The surface that this nanobody covers on the Enhancer of rudimentary homolog of a flowering plant is built mainly from beta strands. Aliphatic and aromatic side chains lie among charged and polar ones, and loops and a little of a helix complete the site.

Target: MANNKHTIILMQPTPNRMTRTFMDYGSIGQAMEALCAMYEKKLRDVNPTVQNLTYDISDLFNFIDGLADLSALVYDYTIQAYLPCDRQWIKTKLHRHIRCLARDHGRLY

Starting nanobody: QVQLVETGGGLVQAGGSLRLSCAASGNIFSIDLMGWFRQAPGKQRELVAAILRVGNTKYADSVKGRFTISRDNTKGSVYLQMNSLKPEDTAVYYCAALTGWSSSDQPLYWGRGTQVTVSS

Every structure, and every gain, loss or neutral effect described here, is a computational estimate rather than a measurement. Numbering runs sequentially along each chain, not by an antibody scheme, and residues belong to the binder unless marked as the target's.

At the start, L33, L47, A50 and K58 gather around target F22. W101 in CDR3 lies against target L10, M11, R20 and T21, while D32 in CDR1 forms a salt bridge with target R20. This design is the first lead.

## Candidate 1: S103N

If S103N is engineered into CDR3, the target is predicted to find the binder an essentially unchanged partner. Serine rests against target D86, whereas asparagine makes no lasting contact, so that interaction appears dispensable. The mutation is not kept.

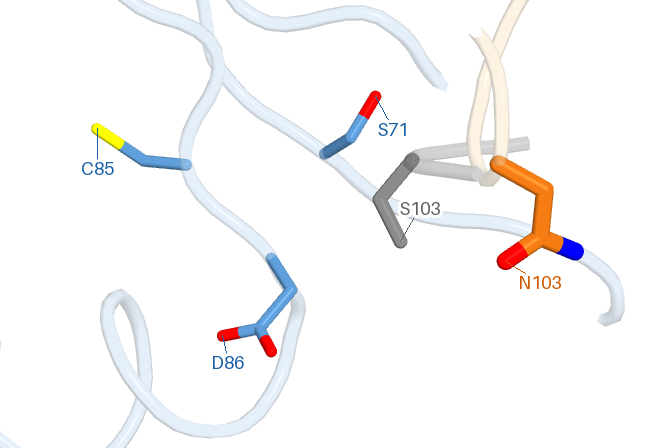
S103N near target S71, C85 and D86, with the old side chain gray, the new one orange and target residues blue. In every panel, a dashed line is a polar contact in that particular model; the text goes by what most predictions agree on, which may be fewer bonds.

## Candidate 2: L33Y, K58A, Q106Y

Set against the current lead, the L33Y, K58A, Q106Y variant is predicted to bind more weakly. In the lead, L33 and K58 touch target F22, K58 hydrogen-bonds to its backbone, and Q106 bonds to target S71. The variant cannot be placed reliably, and with all three CDRs altered, no single mutation takes the blame.

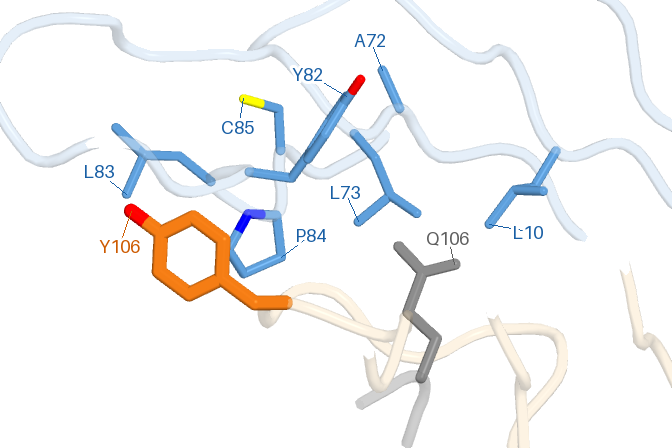
Q106Y, laid onto the earlier pose, near target L10, L73 and P84.

## Candidate 3: D32Y, G100M

With D32Y and G100M, the modelled complex forms far less readily. Tyrosine lacks the charge that pairs D32 with target R20, and methionine adds bulk at a CDR3 glycine with no stable target contact. Either could matter, but the variant's orientation is uncertain.

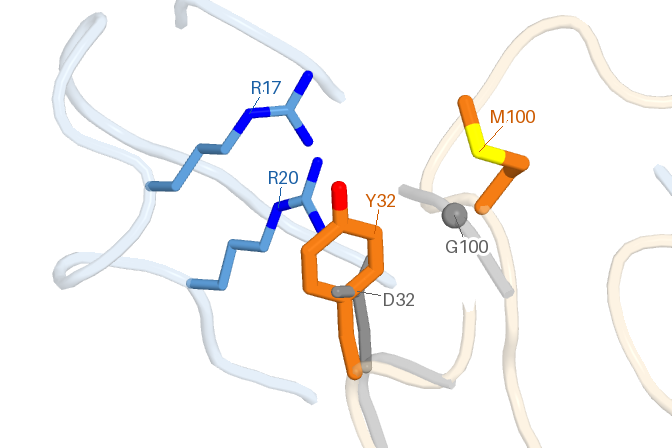
D32Y and G100M, laid onto the earlier pose, with target R17 and R20.

## Candidate 4: K58N

K58N is tried in CDR2, and computed binding holds about steady. Asparagine, like lysine, touches target F22 and hydrogen-bonds to its backbone, suggesting that the positive charge is unnecessary. The starting design remains the lead.

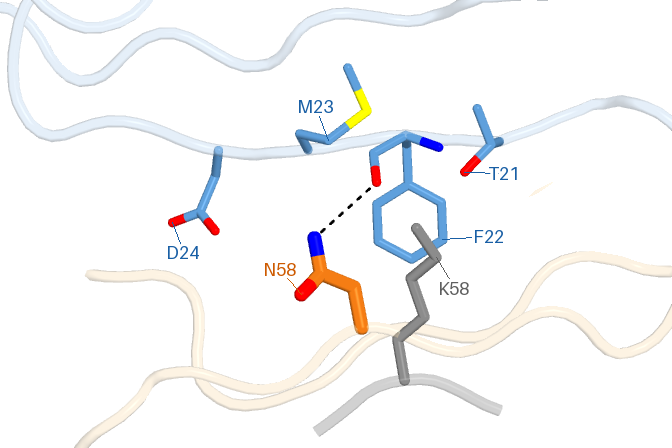
K58N beside target T21, F22, M23 and D24.

## Candidate 5: L108S

As for L108S, the nanobody is expected to bind about as well as before. The small serine in CDR3 only grazes target L73, where leucine rests firmly, and the binder shifts. New hydrogen bonds from G100 to target S71 and from S102 to target D69 may offset losses that include L98's contact with target L10. The mutation is set aside.

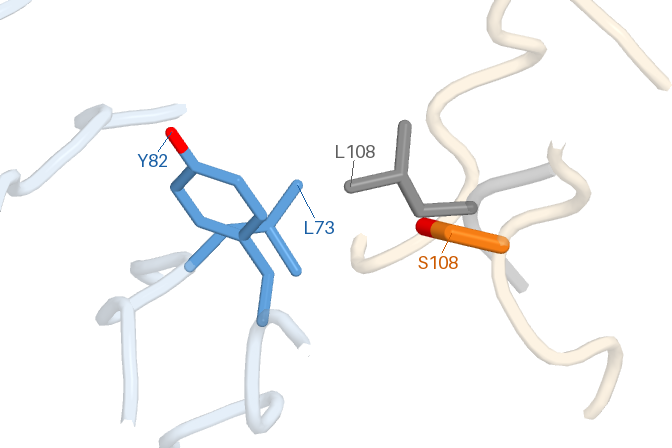
L108S beside target L73 and Y82.

## Candidate 6: V54L, L98P

The V54L, L98P variant shows reduced predicted binding. V54 in CDR2 normally meets target M18 on the helix, and L98 in CDR3 meets target L10. Proline restricts the backbone and might distort CDR3, but there is no dependable structure to confirm this, and V54L may contribute.

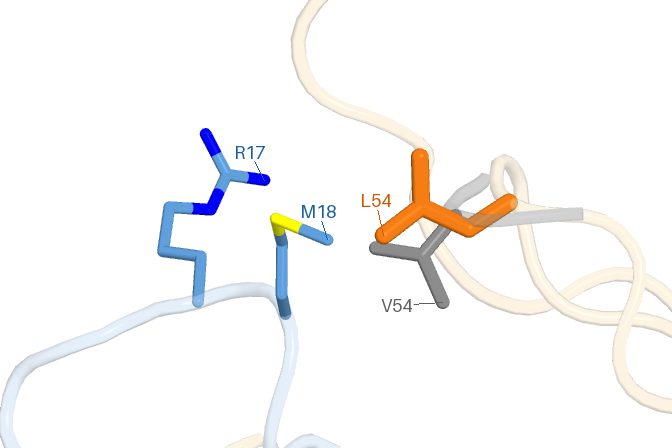
V54L near target R17 and M18.

## Candidate 7: L108F

If L108F is introduced, the binder is modelled as much the same partner. Phenylalanine keeps the contact with target L73 and also reaches target I8 and Y82. The wider coverage brings no clear benefit, so leucine stays.

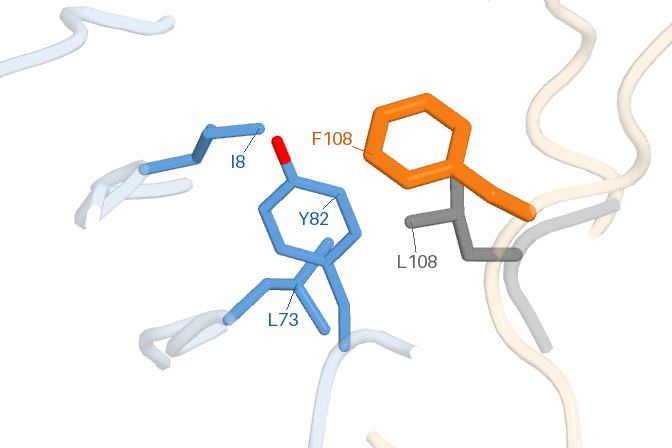
L108F among target I8, L73 and Y82.

## Candidate 8: K58E, G100L

Compared with the current lead, the K58E, G100L variant is predicted to bind far more weakly, and its placement is unresolved. Glutamate at the position touching target F22 might be repelled by nearby target D24. A bulky hydrophobic residue also replaces G100 again, and the two effects cannot be separated.

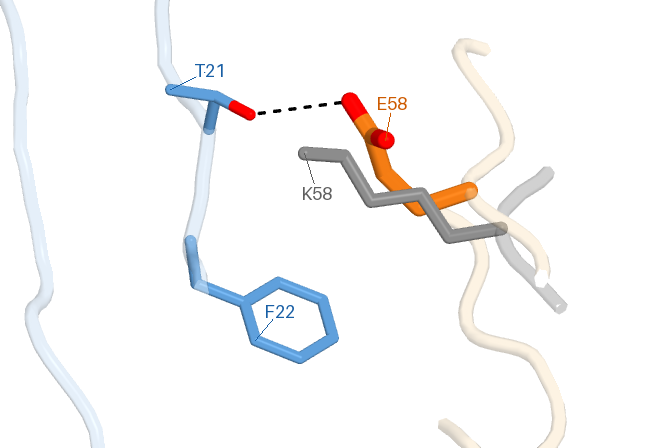
K58E near target T21 and F22.

## Candidate 9: K58L

With K58L, the modelled complex forms more readily. Leucine gives up lysine's hydrogen bond to the backbone of target F22 but lies along target F22, M23 and D24. Nonpolar packing on this strand appears to outweigh both that bond and a loosened contact between L98 and target L10. This becomes the current lead.

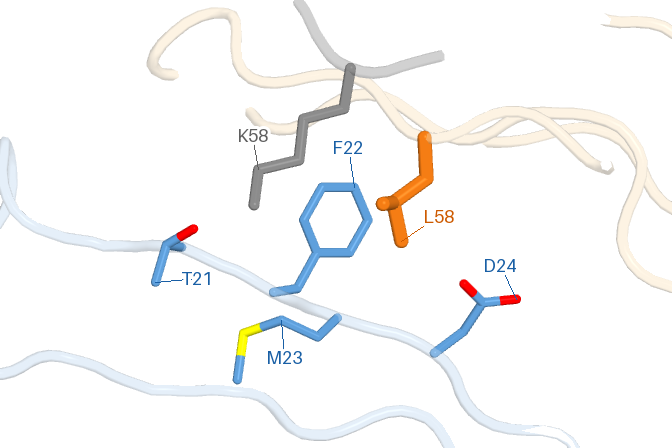
K58L alongside target F22, M23 and D24.

## Candidate 10: G100D, P107N

G100D and P107N are tried together, and computed binding rises. Neither CDR3 position holds a stable target contact before or after, so the contacts do not explain the gain. Replacing a glycine and a proline may alter the loop's preferred shape. Both mutations are carried forward.

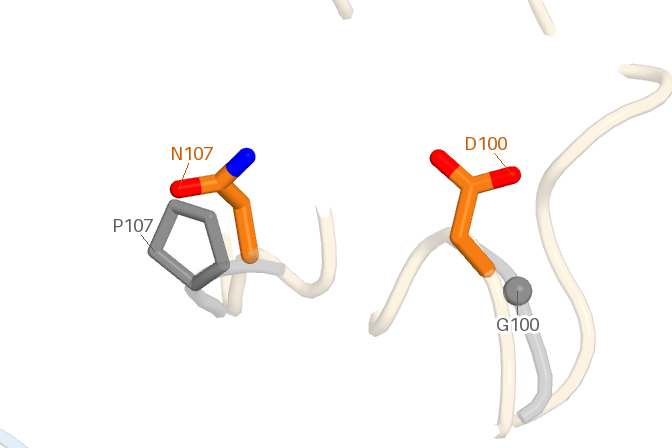
G100D and P107N, with no target residue close enough to draw.

## Candidate 11: V54I, N107Y

As for V54I with N107Y, the nanobody is expected to bind worse. Isoleucine meets target M18 as valine does, and position 107 still makes no lasting contact. Framework R45 even gains contacts with target Y75, leaving the decline unexplained.

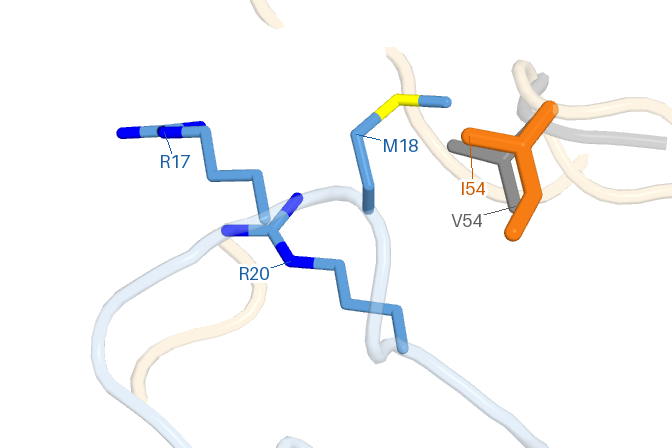
V54I near target R17, M18 and R20.

## Candidate 12: L58M, L98P

The L58M, L98P variant shows greatly reduced predicted binding, with no trustworthy pose. Methionine replaces the leucine lying along target F22 to D24. L98 only brushes target L10 and L73 in this lead, so any harm from proline may come through loop shape.

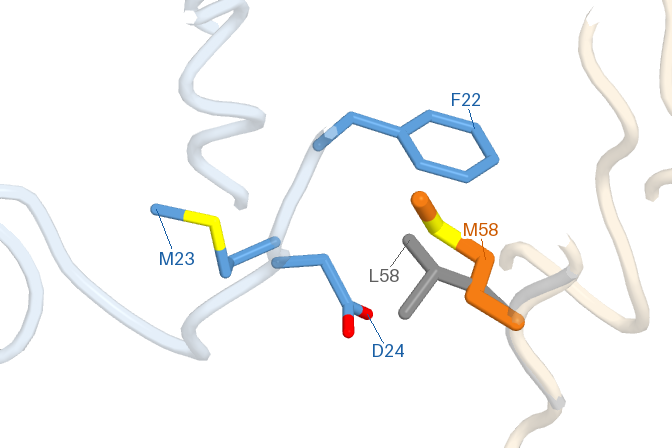
L58M, laid onto the earlier pose, beside target F22, M23 and D24.

## Candidate 13: L52F, S103G

If L52F and S103G are engineered in, the target is predicted to find a tighter partner. In CDR2, F52 keeps leucine's contacts with target R20 and T21 but leaves target F22. Framework F37 gains target H6 and F22, while L58 loses target M23 and D24. Position 103 has no stable contact either way. Neither mutation can be credited alone, and both enter the current lead.

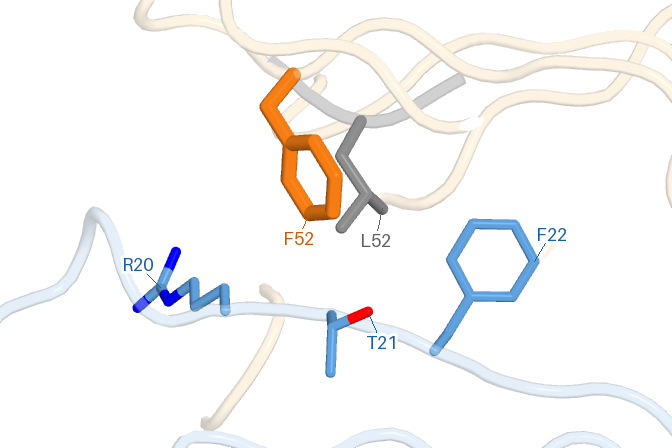
L52F beside target R20, T21 and F22.

## Candidate 14: F52Y, N56F, L58I

Against the current lead, the F52Y, N56F, L58I variant is predicted to bind far more weakly. In the lead, F52 rests on target R20 and T21, N56 skims target M18 and R20, and L58 meets target F22. Added bulk and altered branching might crowd CDR2, though the variant cannot be positioned with confidence.

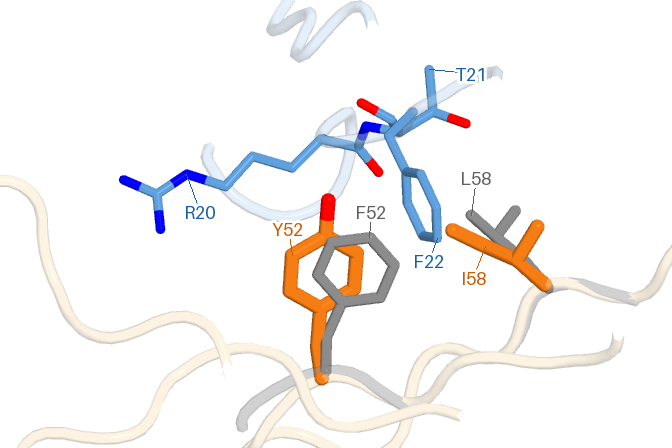
F52Y and L58I, laid onto the earlier pose, with target R20, T21 and F22.

## Candidate 15: F52L, V54P, L98E

With F52L, V54P and L98E, the modelled complex forms far less readily and has no reliable geometry. The first two alter residues touching target R20, T21 and M18. The third puts a charge where leucine meets nonpolar target L10, a plausible but unisolated cause.

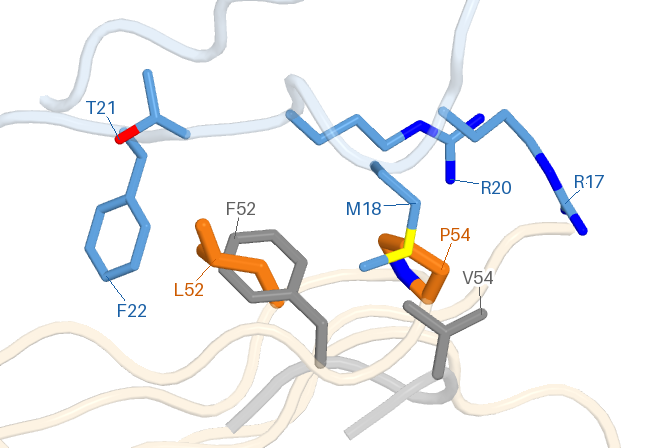
F52L and V54P near target M18, R20, T21 and F22.

## Candidate 16: D32E, F52L, L58N

D32E, F52L and L58N are tried, and computed binding drops. E32 forms salt bridges with target R17 and R20, where D32 only grazes the latter. L52 trades target T21 for F22, and N58 regains the bond to that residue's backbone. These polar gains may fail to repay the packing lost between F37 and target F22 and between W101 and target M11.

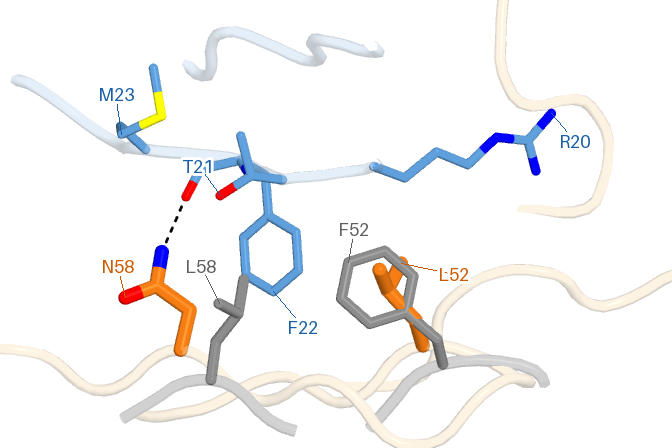
F52L and L58N along target R20, T21, F22 and M23.

## Candidate 17: L98Y, Q106I

As for L98Y with Q106I, the nanobody is expected to bind far worse. Tyrosine keeps leucine's contact with target L10 and adds target L73. Isoleucine touches the same pair but cannot make glutamine's hydrogen bond to target S71. The missing bond, or crowding between the new side chains, may be responsible.

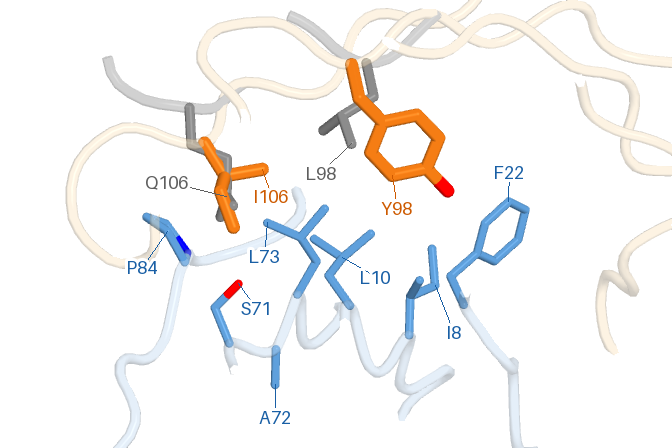
L98Y and Q106I near target L10, S71 and L73.

## Candidate 18: L33F, F52L, V54P

The L33F, F52L, V54P variant shows improved predicted binding and becomes the current lead. F33 keeps the contact with target F22, now ring against ring, and W101 exchanges target M11 for F22. The restored L52 touches target R20, and P54 takes valine's place on target M18. Aromatic packing may help, although no mutation is isolated. F52L and V54P also occur in candidate 15, which strengthens the suspicion of L98E there.

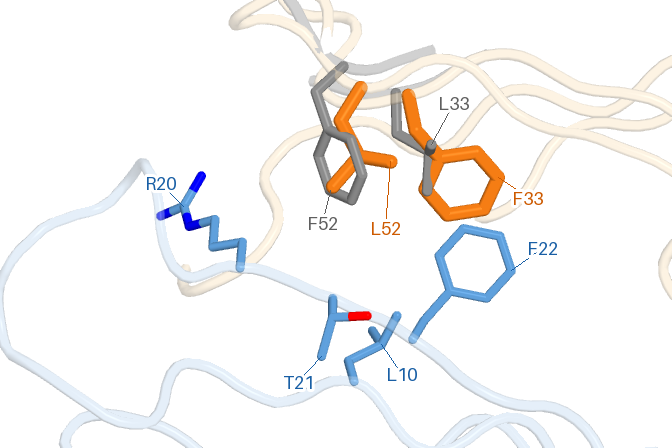
L33F and F52L near target L10, R20, T21 and F22.

## Candidate 19: S102R

If S102R is introduced into CDR3, the target is predicted to find a looser partner. Serine lightly touches target R20 and D69, whereas arginine forms a salt bridge with the latter. W101 also bonds to target D69 but loses target F22, so the new ion pair may come at the cost of aromatic packing. The mutation is dropped.

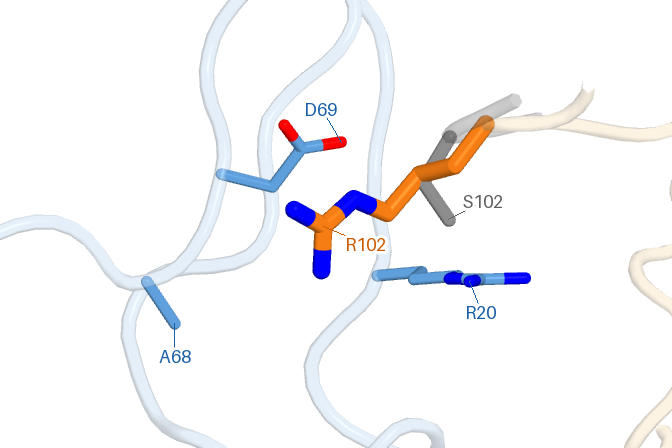
S102R near target R20, A68 and D69.

## The resulting design

Candidate 18 is the best overall. It carries L33F, V54P, K58L, G100D, S103G and P107N, and is predicted to bind far better than the start, with a confidently modelled interface.

Final nanobody: QVQLVETGGGLVQAGGSLRLSCAASGNIFSIDFMGWFRQAPGKQRELVAAILRPGNTLYADSVKGRFTISRDNTKGSVYLQMNSLKPEDTAVYYCAALTDWSGSDQNLYWGRGTQVTVSS

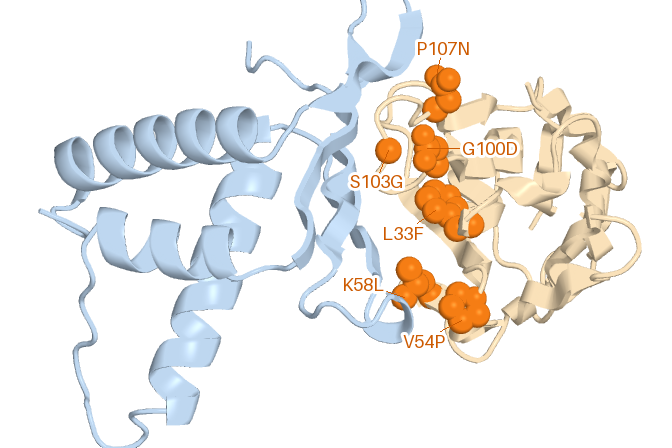
The whole final complex, with the target pale blue, the binder pale orange and side chains that differ from the start as orange spheres.

## What the target asks of a binder

The predictions favor a nonpolar enclosure for target F22, built from aromatic F33, F37 and W101 and aliphatic L47, A50 and L58. Of the retained mutations, only K58L has a benefit seen in isolation. Nearby, the favored design sets acidic D32 and aliphatic L52 against target R20, compact P54 on target M18, L98 on target L10, and hydrogen-bonding Q106 at target S71. Framework Q44, R45 and L47 add hydrogen bonds involving backbone atoms, and W110 covers target Y82. Position 108 tolerates both small and large side chains.

The predictions disfavor variants with proline, glutamate or tyrosine at 98, or a bulky hydrophobic residue at 100, although these always appear with other mutations. They also give no reason to add salt bridges at the expense of packing around target F22.